Side-chain changes in a minibinder against a Pseudomonas OmpA family protein

The binder covers a mostly helical surface of an OmpA family protein from Pseudomonas. Two helical stretches and their adjoining loops present hydrophobic side chains, several basic and polar groups, and an aspartate.

Target sequence: MPDPIHLDSLNLFDPGSAELKPGSTKLLINALVGIKAQPGWLVVISGHADARGDAAKNLDLSRARASAVRDWMQRMGDIPDSCFAVQGVAASQPVSSNDTLNGRAENRRVDIRLVPQGDACGELEAVGRSFRGREAA

The binder has 67 residues in three helices and starts from this sequence: SEEEENAETGKKALGVFLLRIARIRASVPDGSDASVAKATIAWIKPFSKDDLSELATALTAYIKAQQ

Backbone model:
């Protein structure tokens, strides 16, 4: 099987917000084209926050950011829900310094990875356990 | 340039739309143009005004680049 692809890292959010900023459509279309180039691969969307603010709020915020991108991709790209794995990791995986304004802006992001499946995504649910169900088990 | 980036985005968006319409035609029972049009409009209806505006700008830039 081929290796997973780190497709993109998208800075789509103002502080404290999970609403997609104006101008996000260009970035999301580019990512969507990349997703559709790997049909049947699992789309893993990880939301991130900067380290400012409450830890519980950051977890909720990072999850909401990933969900906003997933919802956009489902709407625009006609991708089955079973092809997404959505997670929020709060501020636990910074890509830049949380001590600077620019670093925090870089951390307010969504990361998209494409993970190969043996079968089309969602088919494992029909035959056995879902990808997320196996990890939970 | 911004114009070139918008045109490239428009080309990509057109590709996404064409693929979606092809899947819609495969999924409607009679394959008719009327059924496809109805389902396509239903698919587009929940798009936000911001999404539609940015897509329109990108498609316009792509069309201009063909001239």

All structures and effects on binding are a prediction model's estimates, presumably sensible but never measured.

In the starting design, binder helix 1 places E5 and T9 against target K26, K12 against I29, N30 and V33, V16 against L32, and R20 and R23 against D78. Binder W43 in helix 2 and F47 in the following loop meet target R75 and M76. From helix 3, binder D51, E54 and L55 gather around target T25.

The first design, R23→N/P46→Y, is inferior to the start by the score. Binder R23 originally forms a salt bridge with target D78, while P46 in helix 2 only grazes target R75. The variant cannot be placed reliably, so its contacts are unknown. Losing the charge pair is a plausible cost, but the bulky tyrosine may also contribute.

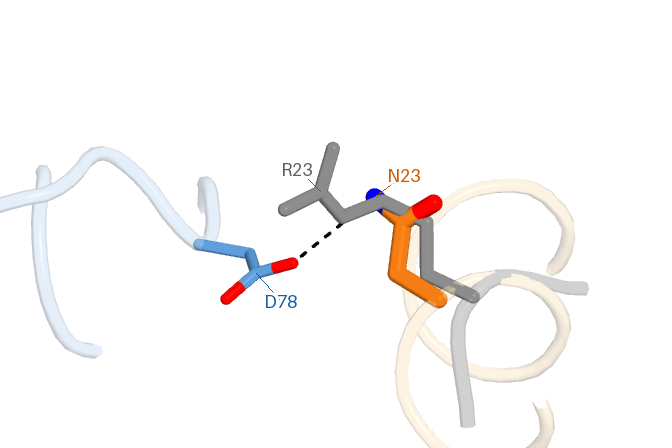
Binder R23→N beside target D78, with the old side chain in gray, the new one in orange and the target in blue. Here and below, any dashes link polar atoms that lie close in one sampled model; some don't hold up in repeat predictions, and the text doesn't count them.

A13→E/E54→D is far inferior by the score and has no dependable binding geometry. In the start, binder A13 in helix 1 lightly touches target I29, and E54 hydrogen bonds to the backbone of target G23 and T25 and to the T25 side chain. The shorter aspartate may not reach these partners, and glutamate at position 13 would put a charge beside a hydrophobic residue.

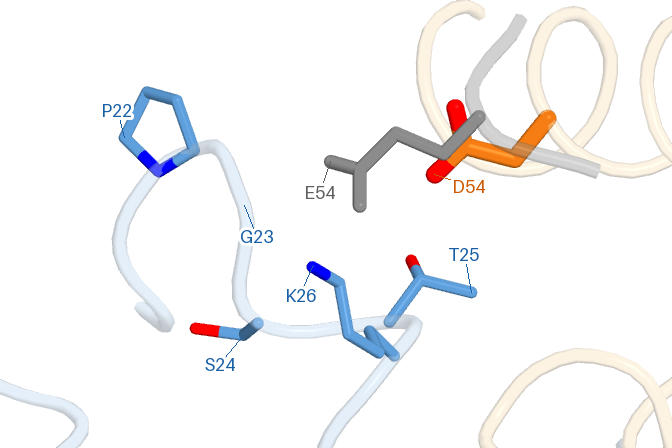
Binder E54→D, overlaid on the earlier design's pose, with target residues P22 through K26.

With T9→Y/D51→V, the design is inferior to the running best, which is still the start. Binder T9 rests against target K26, and D51 hydrogen bonds to target T25 and W72 while pairing with R75. Valine can supply none of these polar interactions, although the variant's placement is uncertain and the two mutations cannot be separated.

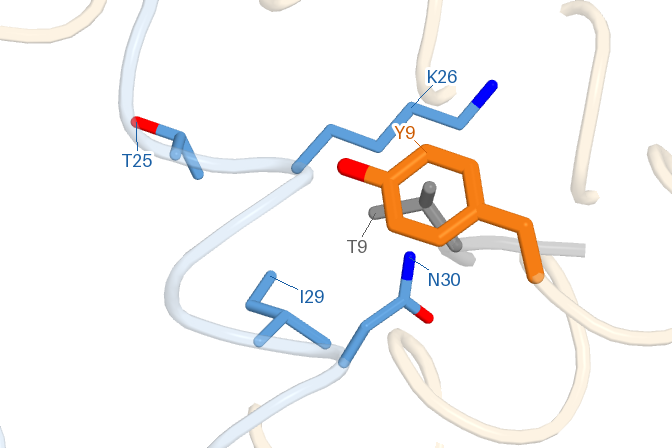
Binder T9→Y near target T25, K26, I29 and N30.

The score rates R20→Y/L55→M as far inferior. Tyrosine removes the charge with which binder R20 pairs with target D78, and methionine replaces the branched leucine lying against target T25 with a longer, more flexible chain. Either change could disturb the fit, and no trustworthy model of the complex emerges to distinguish them.

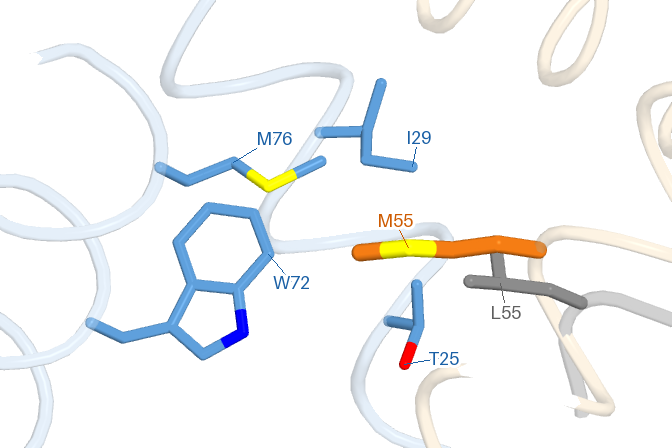
Binder L55→M among target T25, I29, W72 and M76.

R20→P on its own is inferior by the score, and its position on the target is unresolved. Proline cannot keep the salt bridge to target D78 and also tends to distort a helix, so the result may reflect both lost charge and a disturbed helix 1.

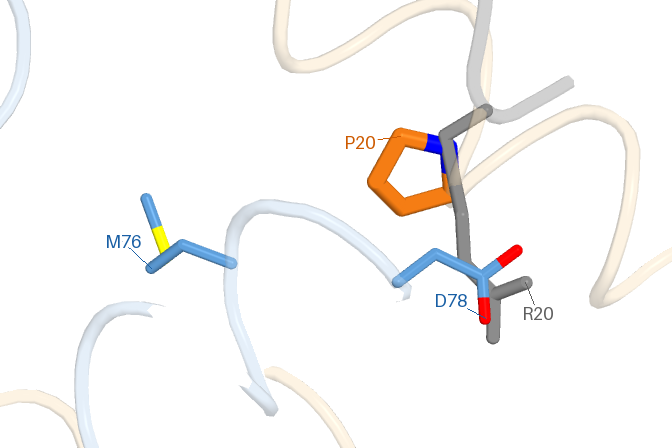
Binder R20→P with target M76 and D78.

L19→D is superior by the score and becomes the running best. This helix 1 position makes only marginal contact with target K36, both as leucine and as aspartate. No new bond explains the gain in this model, but a negative charge near the lysine plausibly suits the site better than a hydrophobic group.

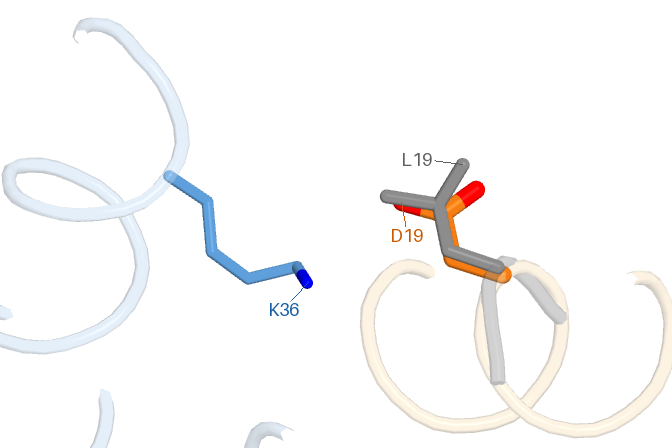
Binder L19→D next to target K36.

Added to the D19 design, K12→L is about level by the score and is not carried forward. Binder K12 hydrogen bonds to target N30 and lies against V33, whereas leucine gives up the hydrogen bond and contacts both I29 and V33. The extra hydrophobic contact appears to offset the lost polar one.

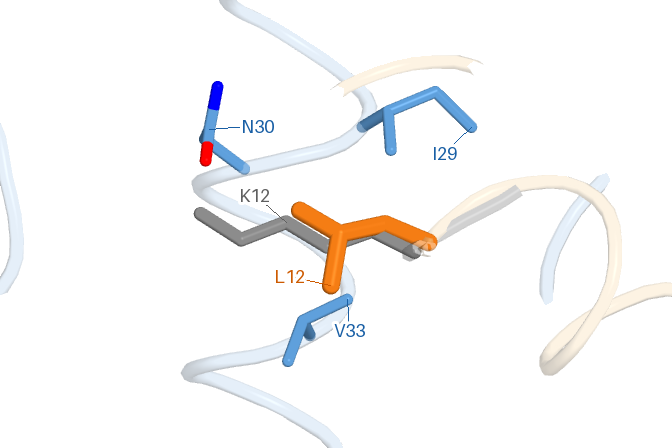
Binder K12→L facing target I29, N30 and V33.

D51→Y proves inferior to the running best. The tyrosine leans on target W72, but the aspartate's hydrogen bonds to T25 and W72 and its salt bridge with R75 disappear. Binder L55 also loses contact with target T25, while binder P46 settles against target R75. Together with the earlier valine variant, this suggests that packing is a poor substitute for the carboxylate here.

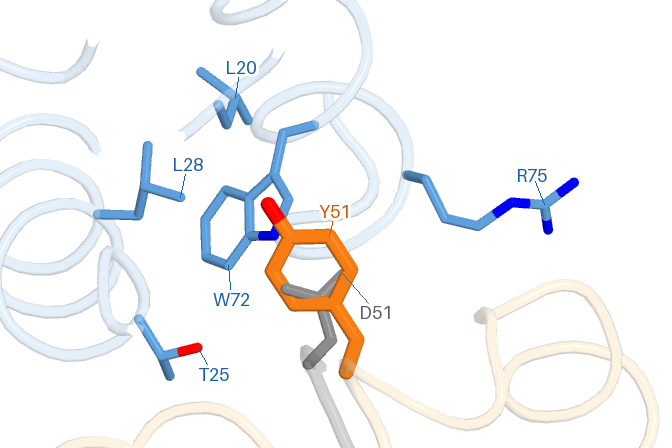
Binder D51→Y with target residues including T25, W72 and R75.

By the score, E5→Y is inferior. Binder E5, near the beginning of helix 1, forms a salt bridge with target K26, and the tyrosine finds no lasting partner. Elsewhere, binder D50 gains contact with target P22 and binder E54 loses a hydrogen bond to target T25. The lost polar interactions probably outweigh the added packing.

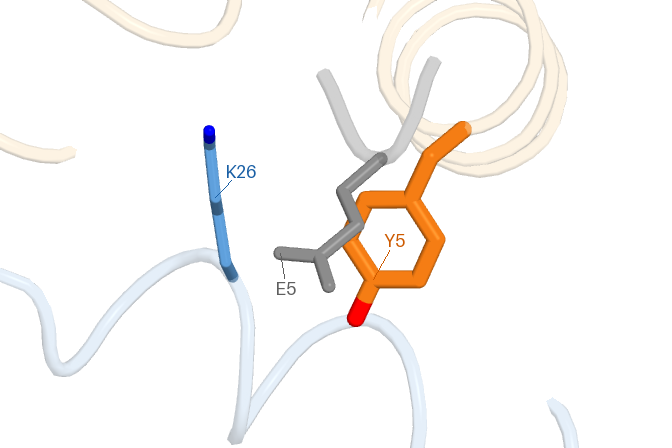
Binder E5→Y beside target K26.

The pair W43→Y/E54→I is far inferior by the score, with no reliable arrangement of the two proteins. In the running best, binder W43 hydrogen bonds to the backbone of target R75 and covers M76. Tyrosine may not reproduce that geometry, and isoleucine has no side-chain group to replace the hydrogen bonds from E54 to target G23 and T25.

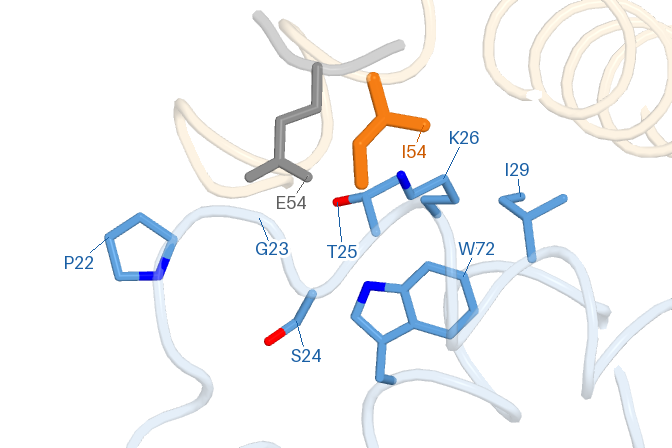
Binder E54→I, superimposed on the earlier design's pose, near target G23, T25 and their neighbours.

F17→Q is far inferior to the running best and leaves the binding geometry undetermined. Binder F17 in helix 1 only brushes target M76, so its direct contacts do not explain so large a loss. The ring may instead support the binder's own hydrophobic core, a role that polar glutamine would fill poorly.

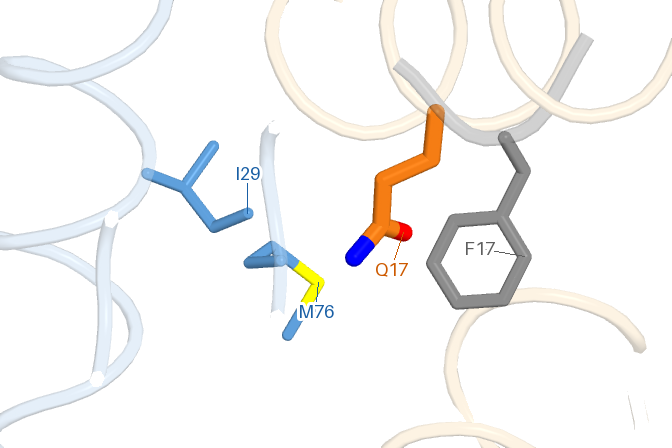
Binder F17→Q, laid onto the earlier design's pose, with target I29 and M76.

P46→T is far superior by the score and joins D19 in the running best. Where proline hardly reaches target R75, threonine packs against it. Binder D51 also gains packing with target W72, while binder F47 loses its contact with R75. Replacing proline may relax the end of helix 2 and let the neighbouring residues seat more closely.

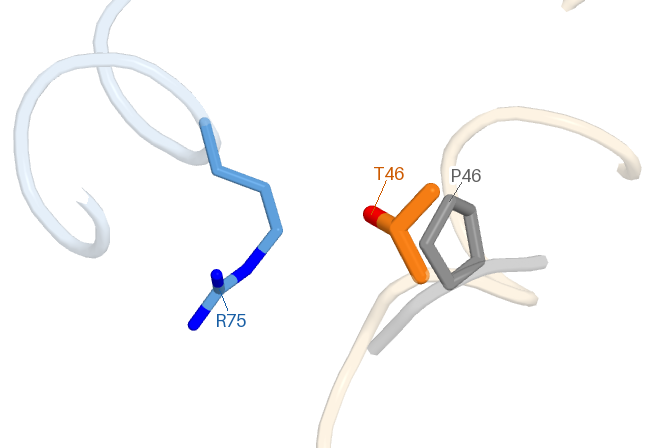
Binder P46→T next to target R75.

On this background, S27→R/D50→N is superior by the score, and both mutations are kept. Binder S27 in helix 1 has no consistent partner, but the longer arginine forms a salt bridge with target D78. Binder R20 in turn trades its own bridge to D78 for a hydrogen bond to the backbone of target R75. In helix 3, D50 skims target P22 and T25, and N50 extends this light contact to K21 and G23. The new charge pair is an appealing explanation, but neither mutation is tested alone.

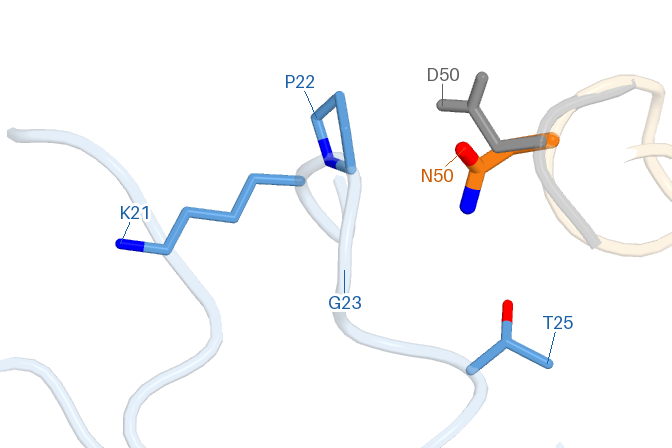
Binder D50→N alongside target K21, P22, G23 and T25.

E54→S/L55→D is far inferior to the new running best and cannot be positioned with confidence. Serine is probably too short to preserve the glutamate's hydrogen bonds to target G23 and T25, and aspartate introduces a charge where binder L55 sits against target T25 and I29. All three designs that replace E54 fare very poorly, though each carries a second mutation.

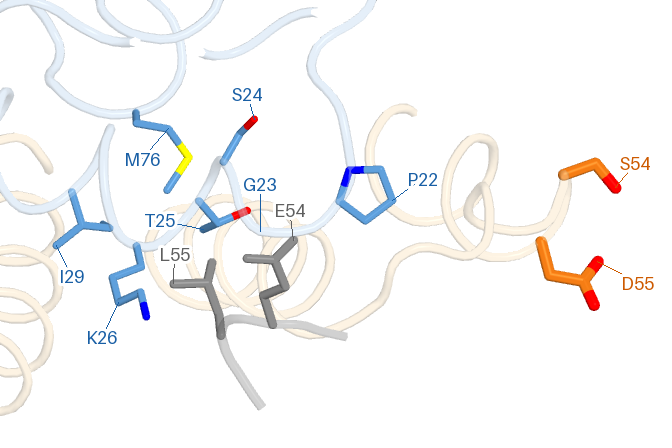
Binder E54→S/L55→D, overlaid on the earlier design's pose, with target residues including G23, T25 and I29.

The score finds E5→D/T46→V inferior. Binder D5 retains the salt bridge with target K26, and V46 still lies against target R75, so the contacts offer no clear reason. The shorter acid or the missing threonine hydroxyl could be responsible.

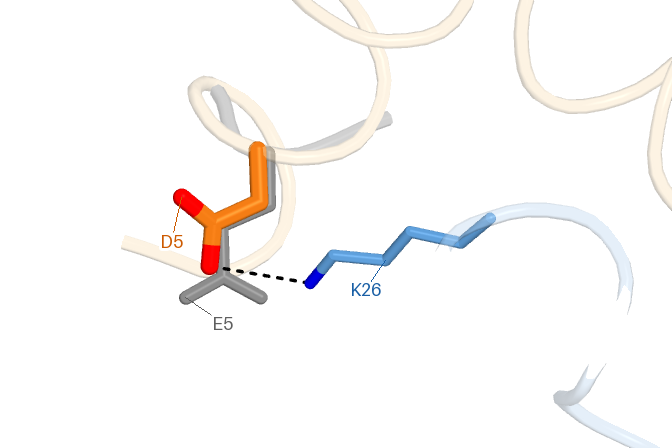
Binder E5→D beside target K26.

T9→E is inferior by the score. Like threonine, the glutamate rests on target K26, but it forms no salt bridge despite the opposite charge. Binder N50 gains a hydrogen bond to target T25. These contacts leave the decline unexplained, and they show that an acid placed near a lysine need not pair with it.

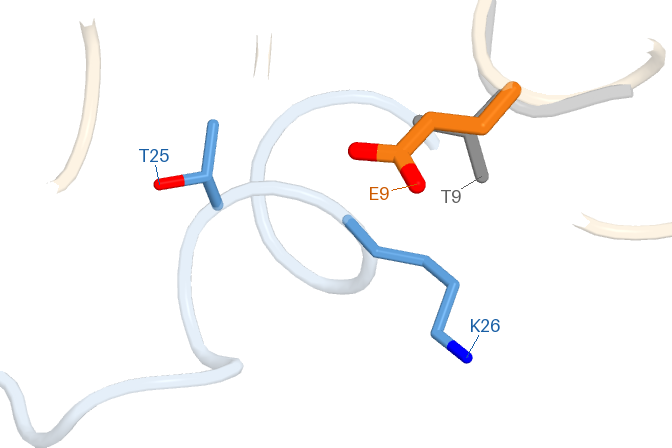
Binder T9→E near target T25 and K26.

The best design overall carries L19→D/S27→R/P46→T/D50→N. It is far superior to the start by the score, and its interface is predicted with confidence. In this model, binder D19 forms a salt bridge with target K36, which may offset the nearby like charge of binder R23.

Final sequence: SEEEENAETGKKALGVFLDRIARIRARVPDGSDASVAKATIAWIKTFSKNDLSELATALTAYIKAQQ

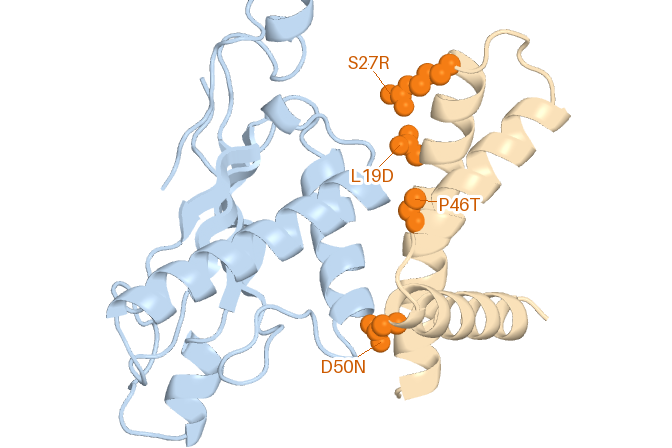
The whole final complex, with the target in pale blue, the binder in pale orange and the side chains that differ from the start as orange spheres.

Against this target, the predictions favor well-placed complementary charges around hydrophobic contacts. On binder helix 1, this means acids at positions 5 and 19 for target K26 and K36, and arginines at 20, 23 and 27 around target D78. On helix 3, they favor aspartate at 51 to link target T25, W72 and R75, and probably the full reach of glutamate at 54 for target G23 and T25. Binder V16, W43, F47 and L55 supply nonpolar packing against target L32, M76 and I29. Threonine is preferred at binder positions 9 and 46, and position 12 accepts lysine or leucine. The predictions argue against swapping the charged residues at 5 or 51 for tyrosine, having proline at 20 or 46, and replacing F17 with a polar residue such as glutamine, however little it touches the target.